User: Which surface of this alphaproteobacterial nucleotidyltransferase does my 72-residue minibinder cover?

Target: MPIPDLTPFGVLPTGCYDCTLAEIQARYTTNQHRQELWTSFQQFLHWINNQPRPANCLIDGGFTSDKAAPKDIDVVFDLSGCNDGDRNHWFIVFMSQRNQIYIDYRVDFWVYYPGAGNDLRAFFEYVKPEEALVRGMQPQDRKGLLRVVL

Starting binder: SEYEETKKKYKKEIKEEAKELSKEVDDYGKIAAKNLEDFFLEQIDNAANIEHQKMLLGQWRFMAPVLLALNQ

The two are predicted to dock like this:
Amino acid sequence: MPIPDLTPFGVLPTGCYDCTLAEIQARYTTNQHRQELWTSFQQFLHWINNQPRPANCLIDGGFTSDKAAPKDIDVVFDLSGCNDGDRNHWFIVFMSQRNQIYIDYRVDFWVYYPGAGNDLRAFFEYVKPEEALVRGMQPQDRKGLLRVVL
Amino acid sequence: SEYEETKKKYKKEIKEEAKELSKEVDDYGKIAAKNLEDFFLEQIDNAANIEHQKMLLGQWRFMAPVLLALNQ
């Protein structure tokens, strides 16, 4: 499925869009800054190459918007369906290495696990309050997410 | 406002719970607990509404016991 055009607010329309890494690269590496972020993200993917794989991951944030110079790429590992060992592996990575991952790869790494009785994934469908204000969005307005199999 | 009041309240709860968690874990666990606390405090500051604040508090309360269990 092709990635949809951005709304007039400059964000993805509400929805979760299945796509490939190649499709994301083609759509969003529109300038040198974004290309550098993508290259760094590819290094992150190489770093995780021999580690457990989540069923999918979500790509979110300013990189998937019209922001000219996003600071990072927001990556959420969807751990639903992971066995306990794989889930715990990524929890440890998240708790202990998230800051170093950001420094090394400019990847803002998150984990999603629905076992807490709430759907933290819904949090990623909204923009930060300051960004919503800049864009003219209301606090309840939603945006879309990209979903990719790594 | 109610949003600002609940933000302040939930951040305080996370800080207090993180302090208690830190007492129960080894030096590695204390680093992880601080990382987890900092993450959720930041996300609560950026929550779009009170419902998201509550979701984030719930995720903290899910993950903190997991950290404790893995540290044992």

Model: Its second and third helices cover a largely hydrophobic patch, including the target's helical Phe91, Phe94, Met95 and Phe123, strand residue Trp110 and loop residue Tyr126. All structures and outcomes here are predictions, untested by experiment.

User: Characterise the outcome of combining p.Tyr28Asn, p.Phe39Val, p.Met55Ser and p.Met63Val. In helix 2, Tyr28 grazes target Ser96, and Phe39 meets target Phe94, Arg98 and Trp110. In helix 3, Met55 and Met63 touch target Ala122 and Phe94, respectively.

Model: Predicted binding is impaired. Val39 keeps only target Trp110, Ser55 makes glancing contacts, and Val63 shifts to target Phe91. Smaller side chains probably underfill the interface, though no single mutation can be blamed.

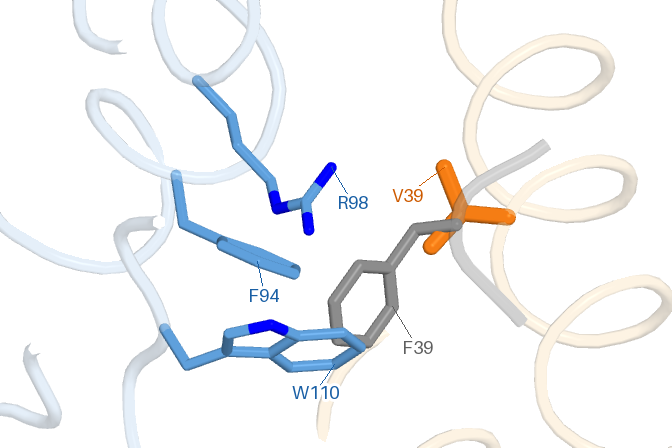
Binder p.Phe39Val beside target Phe94, Arg98 and Trp110, with the old side chain gray, the new orange and target residues blue. The close-ups each come from a single predicted structure, whose polar contacts are dashed; the text counts only contacts that most of the models share.

User: Should I expect p.Leu70Arg to boost binding? This helix 3 leucine touches target Asn88 and Ile92.

Model: No, expect little change, so the starting design stays. Arg70 retains target Ile92, perhaps because its aliphatic stem substitutes for leucine.

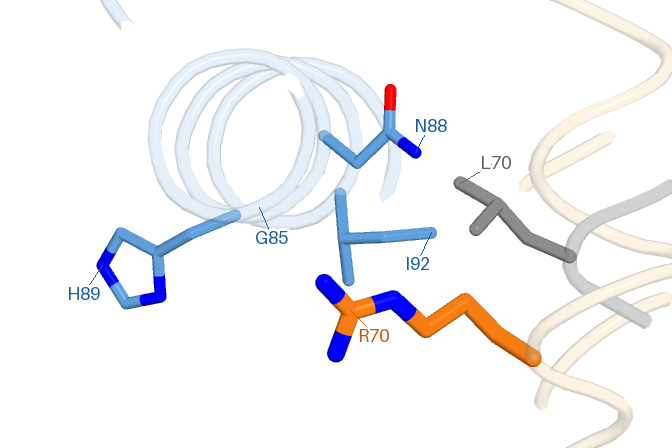
Binder p.Leu70Arg near target Asn88 and Ile92.

User: Weaker or stronger with p.Tyr3Arg, p.Gln43Leu, p.Leu56Ile and p.Leu67Ile? Tyr3, in helix 1, grazes target Pro129; the others touch target Trp110, Phe123 and Met95, respectively.

Model: Much weaker, by prediction. This variant cannot be placed reliably on the target, so contacts offer no explanation.

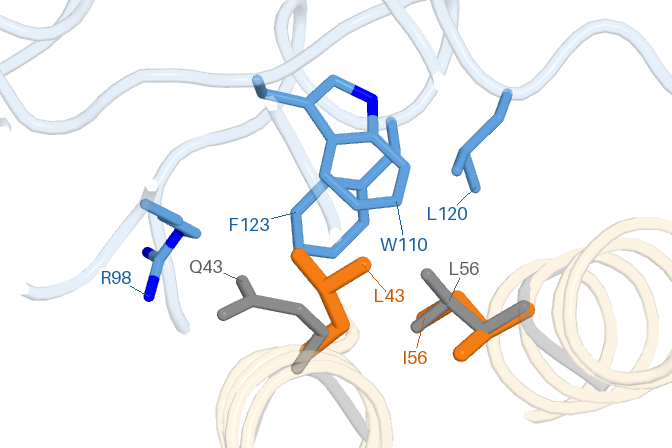
Binder p.Gln43Leu and p.Leu56Ile with target Trp110 and Phe123.

User: Does p.Ala32Leu impair binding? This helix 2 alanine rests against target Met95.

Model: No, predicted binding improves greatly, making this the best design so far. Leu32 touches target Met95 and Ser96, probably filling space that alanine leaves empty.

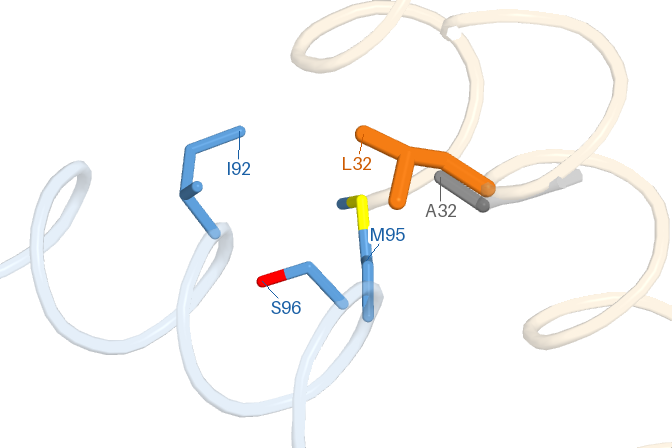
Binder p.Ala32Leu beside target Met95 and Ser96.

User: Is the interaction likely to be reinforced by p.Leu32Ile, replacing that leucine against target Met95 and Ser96?

Model: No, it is predicted to be severely undermined. Ile32 misses target Ser96, and binder Asn35 loses its hydrogen bond to the target's Met95 backbone. Branching at the beta carbon may fit poorly here.

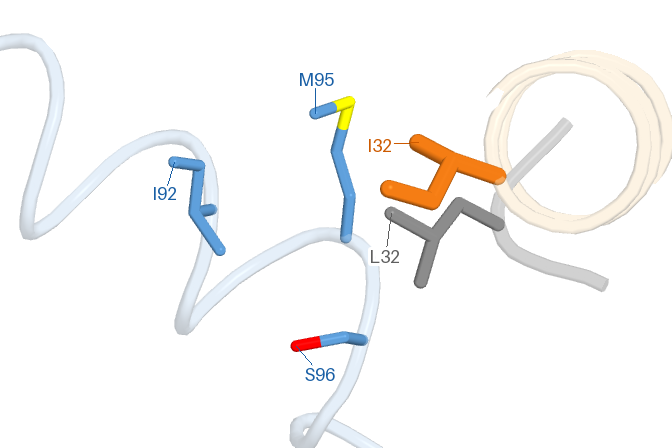
Binder p.Leu32Ile beside target Met95 and Ser96.

User: Characterise the outcome of p.Leu32Val, at the same contact.

Model: Modelled binding is greatly impaired. The same two interactions disappear, and binder Leu70 leaves target Asn88. Valine is also beta-branched, suggesting that shape matters beyond hydrophobicity. Leu32 stays.

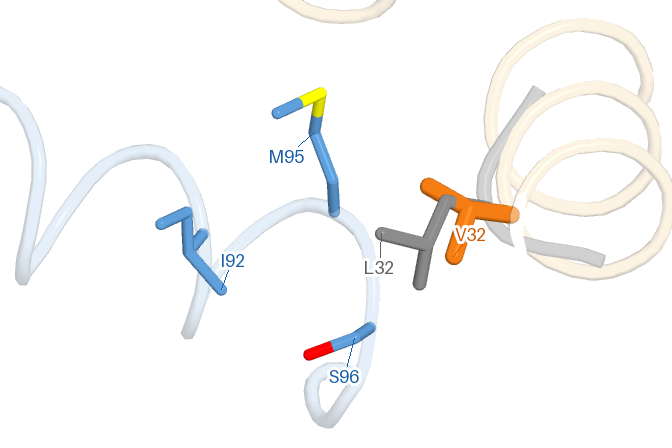
Binder p.Leu32Val beside target Met95 and Ser96.

User: Should I expect a boost from p.Gln59Trp? This helix 3 glutamine touches target Leu120.

Model: No, expect about the same binding. Trp59 spreads across target Val111, Tyr112, Tyr113, Ala116 and Leu120, but the wider contact brings no clear benefit and the mutation is dropped.

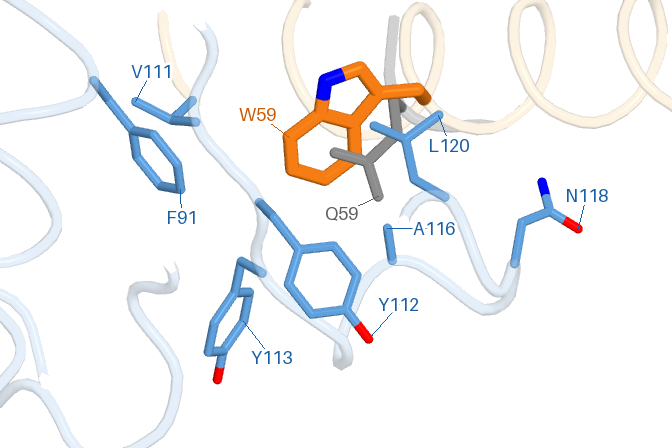
Binder p.Gln59Trp among target Val111, Tyr113 and Leu120.

User: Weaker or stronger with p.Leu56Ile alone? This helix 3 leucine lies against target Phe123.

Model: Stronger in the prediction, so it joins Leu32 in the best design so far. Ile56 keeps that contact, while binder His52 trades packing against target Phe123 for a hydrogen bond to its backbone. Binder Asn49 gains contact with target Tyr126 and a hydrogen bond to the target's Pro139 backbone. The new shape may help these neighbours settle.

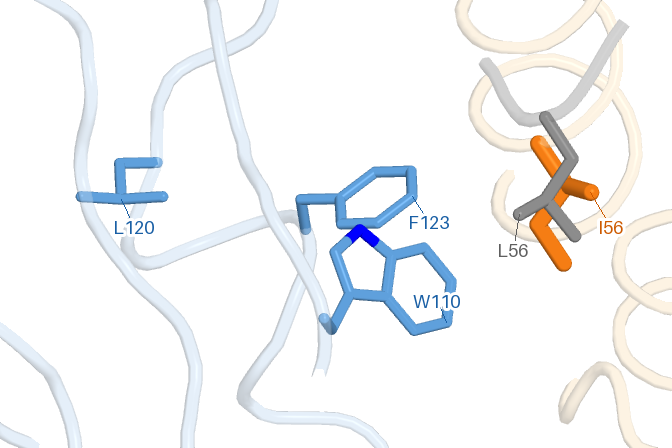
Binder p.Leu56Ile near target Trp110, Leu120 and Phe123.

User: Does neighbouring p.Met55Leu impair binding? Met55 now touches target Asn118, Ala122 and Phe123.

Model: No, predicted binding is left intact. Leucine retains target Ala122 and Phe123, which apparently suffices. Without a gain, Met55 stays.

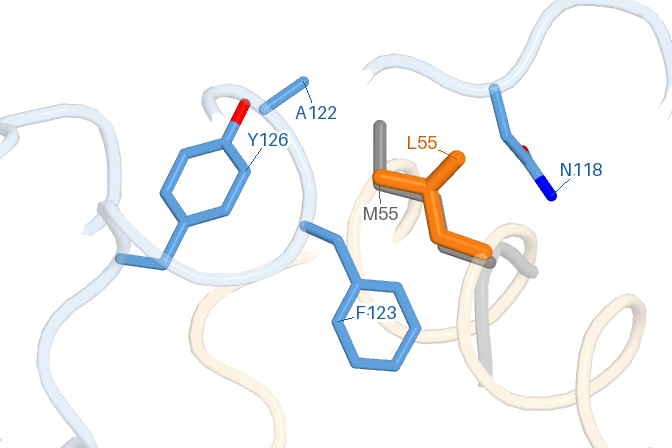
Binder p.Met55Leu near target Asn118, Ala122 and Phe123.

User: Is p.Asn46Glu likely to reinforce the interaction? This helix 2 asparagine touches target Lys128.

Model: No, it is expected to remain much as it is, so Asn46 stays. Glu46 forms a salt bridge with that lysine, but the cost of shedding water may cancel the attraction.

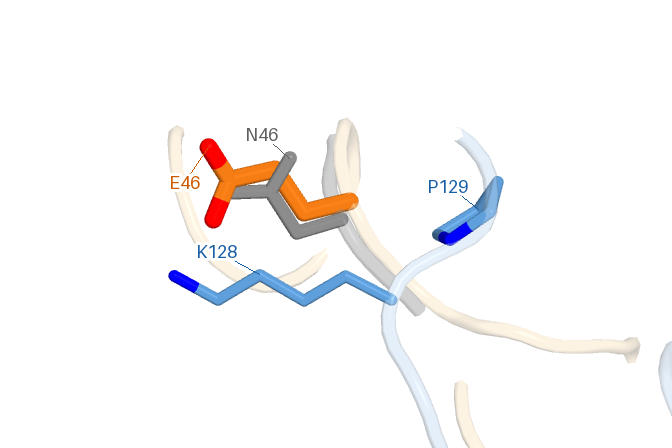
Binder p.Asn46Glu beside target Lys128 and Pro129.

User: Characterise the outcome of p.Phe62Asp. This helix 3 ring meets target loop residues Tyr113 and Gly115.

Model: Computed binding is essentially unchanged. Asp62 hydrogen-bonds to the backbone of target Gly115 and Ala116, plausibly compensating for the lost ring. Phe62 is kept.

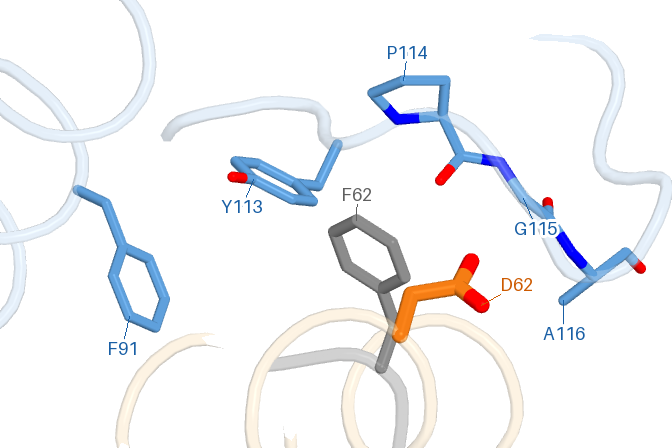
Binder p.Phe62Asp near target Tyr113, Gly115 and Ala116.

User: Should I expect a boost from p.Phe39Leu, p.Asn46Ile, p.Ala48Val and p.Phe62Trp together? Loop residue Ala48 touches target Tyr126; the others have the partners already described.

Model: No, expect a steep decline. Leu39 keeps its partners, Ile46 only grazes the target, Val48 adds target Lys128 and Pro129, and Trp62 meets target Tyr113 and Ala116. Binder Asn49 loses both its interactions, and binder Leu36 leaves target Phe94. A disturbed binder loop may contribute, but the mutations' effects cannot be separated.

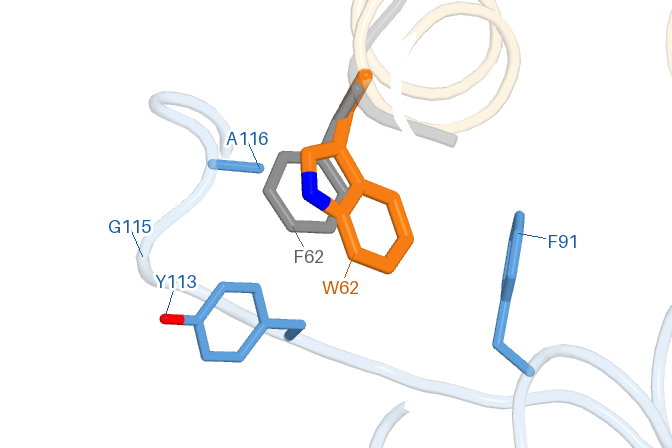
Binder p.Phe62Trp near target Tyr113 and Ala116.

User: Weaker or stronger with p.Asn35Ser? This helix 2 asparagine hydrogen-bonds to the target's Met95 backbone.

Model: Weaker, as modelled. Serine keeps that bond, so the contacts do not explain the decline.

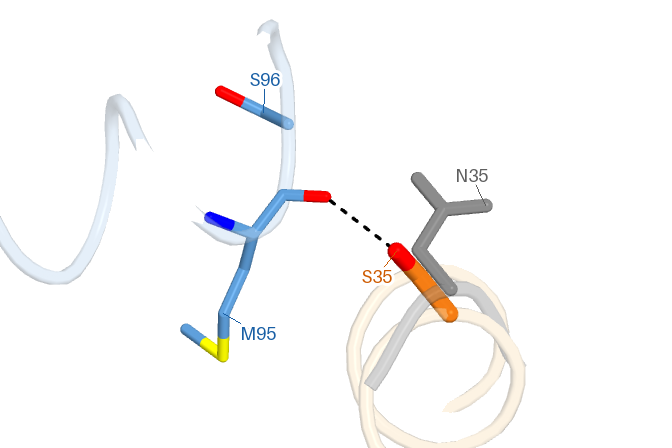
Binder p.Asn35Ser beside target Met95 and Ser96.

User: Does p.Leu67Trp impair binding? This helix 3 leucine also touches target Met95.

Model: Yes, predicted binding is severely impaired. Trp67 adds target Phe91, but binder Leu70 loses target Ile92. The bulky ring may displace the end of the helix.

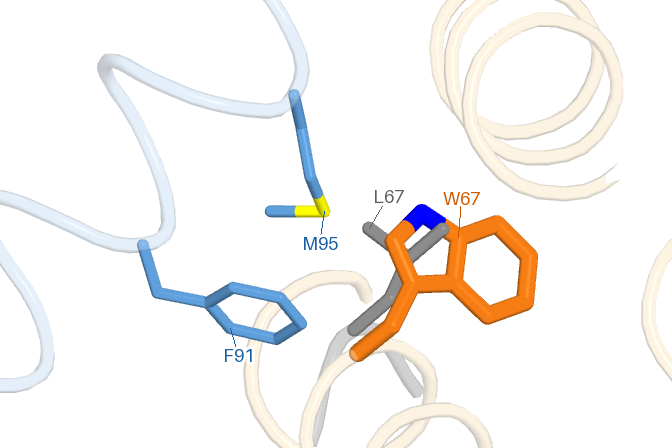
Binder p.Leu67Trp beside target Phe91 and Met95.

User: Are p.Tyr3Phe, p.Asn46Tyr, p.Phe62Glu and p.Met63Leu together likely to reinforce the interaction? Met63 now touches target Phe91 and Phe94; the others sit as before.

Model: No, it is predicted to be undermined. Phe3 has no lasting contact, Tyr46 and Glu62 merely brush the target, and Leu63 keeps only target Phe91. Thinner packing overall may be responsible.

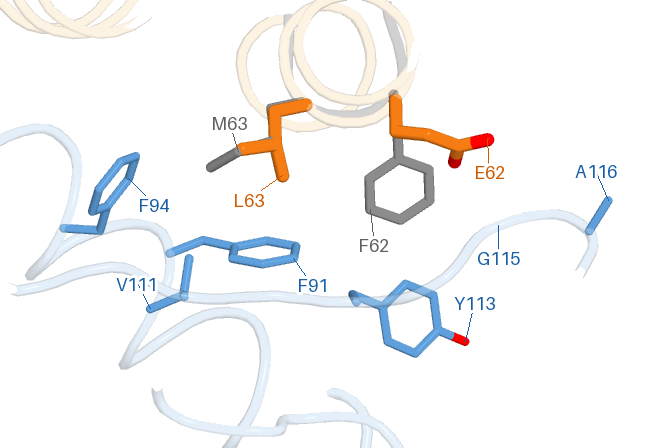
Binder p.Phe62Glu and p.Met63Leu near target Phe91, Phe94 and Tyr113.

User: Characterise the outcome of combining p.Lys19Glu, p.Met55Leu, p.Gln59Phe and p.Trp60Phe. Lys19 in helix 1 and Trp60 in helix 3 lack stable target contacts, and Met55 sits as before. Gln59 now touches target Tyr112 and Phe123 and hydrogen-bonds to the target's Tyr113 backbone.

Model: Predicted binding improves, and all four enter the best design so far. Phe59 meets target Trp110, Val111, Asn118 and Phe123, while Leu55 holds target Ala122 and Phe123. Binder Glu19 and Phe60 remain unengaged. Binder Phe40 takes over target Phe94 and Trp110 from binder Leu36 and Phe39, respectively. Aromatic repacking may explain the gain, though no mutation earns individual credit.

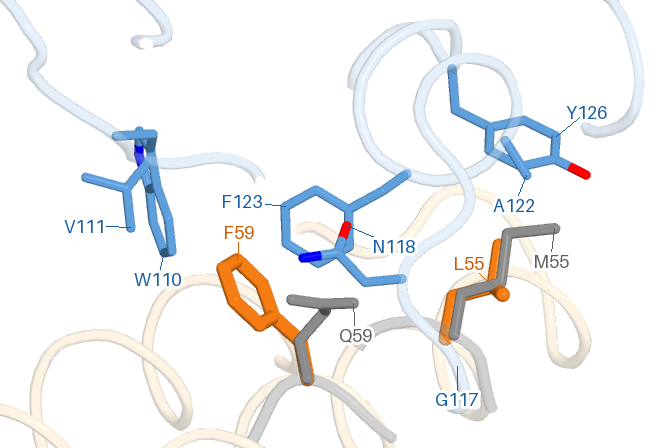
Binder p.Gln59Phe and p.Met55Leu near target Trp110, Val111, Ala122 and Phe123.

User: Should I expect p.Leu36Ile to boost binding? This helix 2 leucine rests on target Met95.

Model: No, expect a large decline, so Leu36 stays. Isoleucine keeps that contact, but nearby packing shifts, with binder Phe39 swapping target Asn99 for Trp110 and binder Phe40 losing target Phe94. Beta branching may again suit this helix poorly.

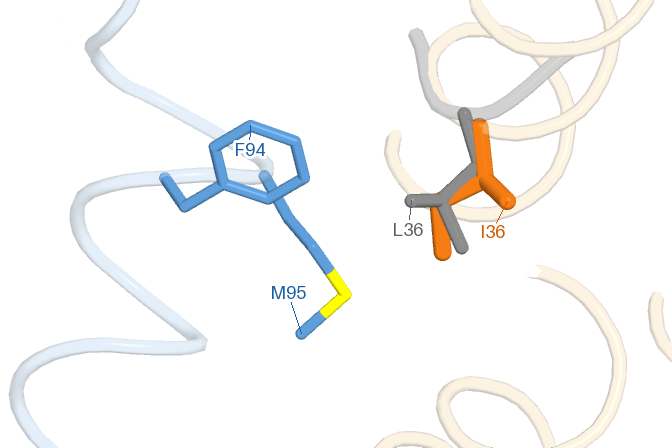
Binder p.Leu36Ile beside target Phe94 and Met95.

User: Which design is best overall, and what does this target want?

Model: The design with p.Lys19Glu, p.Ala32Leu, p.Met55Leu, p.Leu56Ile, p.Gln59Phe and p.Trp60Phe is predicted to bind far better than the start: SEYEETKKKYKKEIKEEAEELSKEVDDYGKILAKNLEDFFLEQIDNAANIEHQKLILGFFRFMAPVLLALNQ

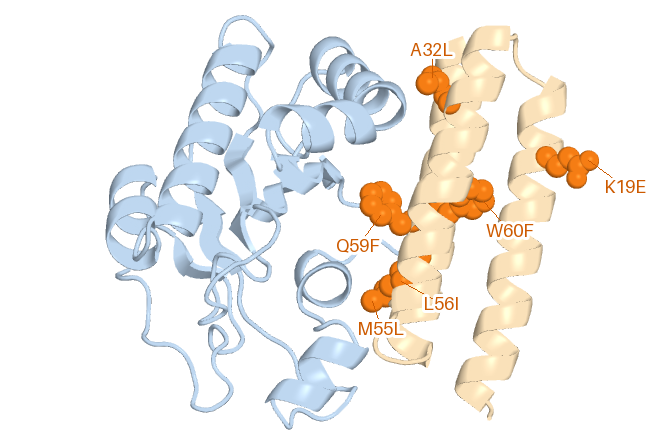
The final complex, with the target pale blue, the binder pale orange and side chains that differ from the start as orange spheres.

The predictions favor leucines at binder positions 32, 36 and 67 around target Met95, with binder Asn35 bonding to its backbone. Against target Phe123, they favor isoleucine at binder position 56. Binder Phe39, Phe40 and Phe59 supply aromatic packing around target Phe94 and Trp110, although their separate contributions are unresolved.

Binder positions 46, 55, 62 and 70 each tolerate the single substitution tried, but an added salt bridge or wider contact need not improve predicted binding. The predictions argue against beta branching at binder positions 32 and 36, serine at 35, tryptophan at 67, and shrinking several interface side chains at once.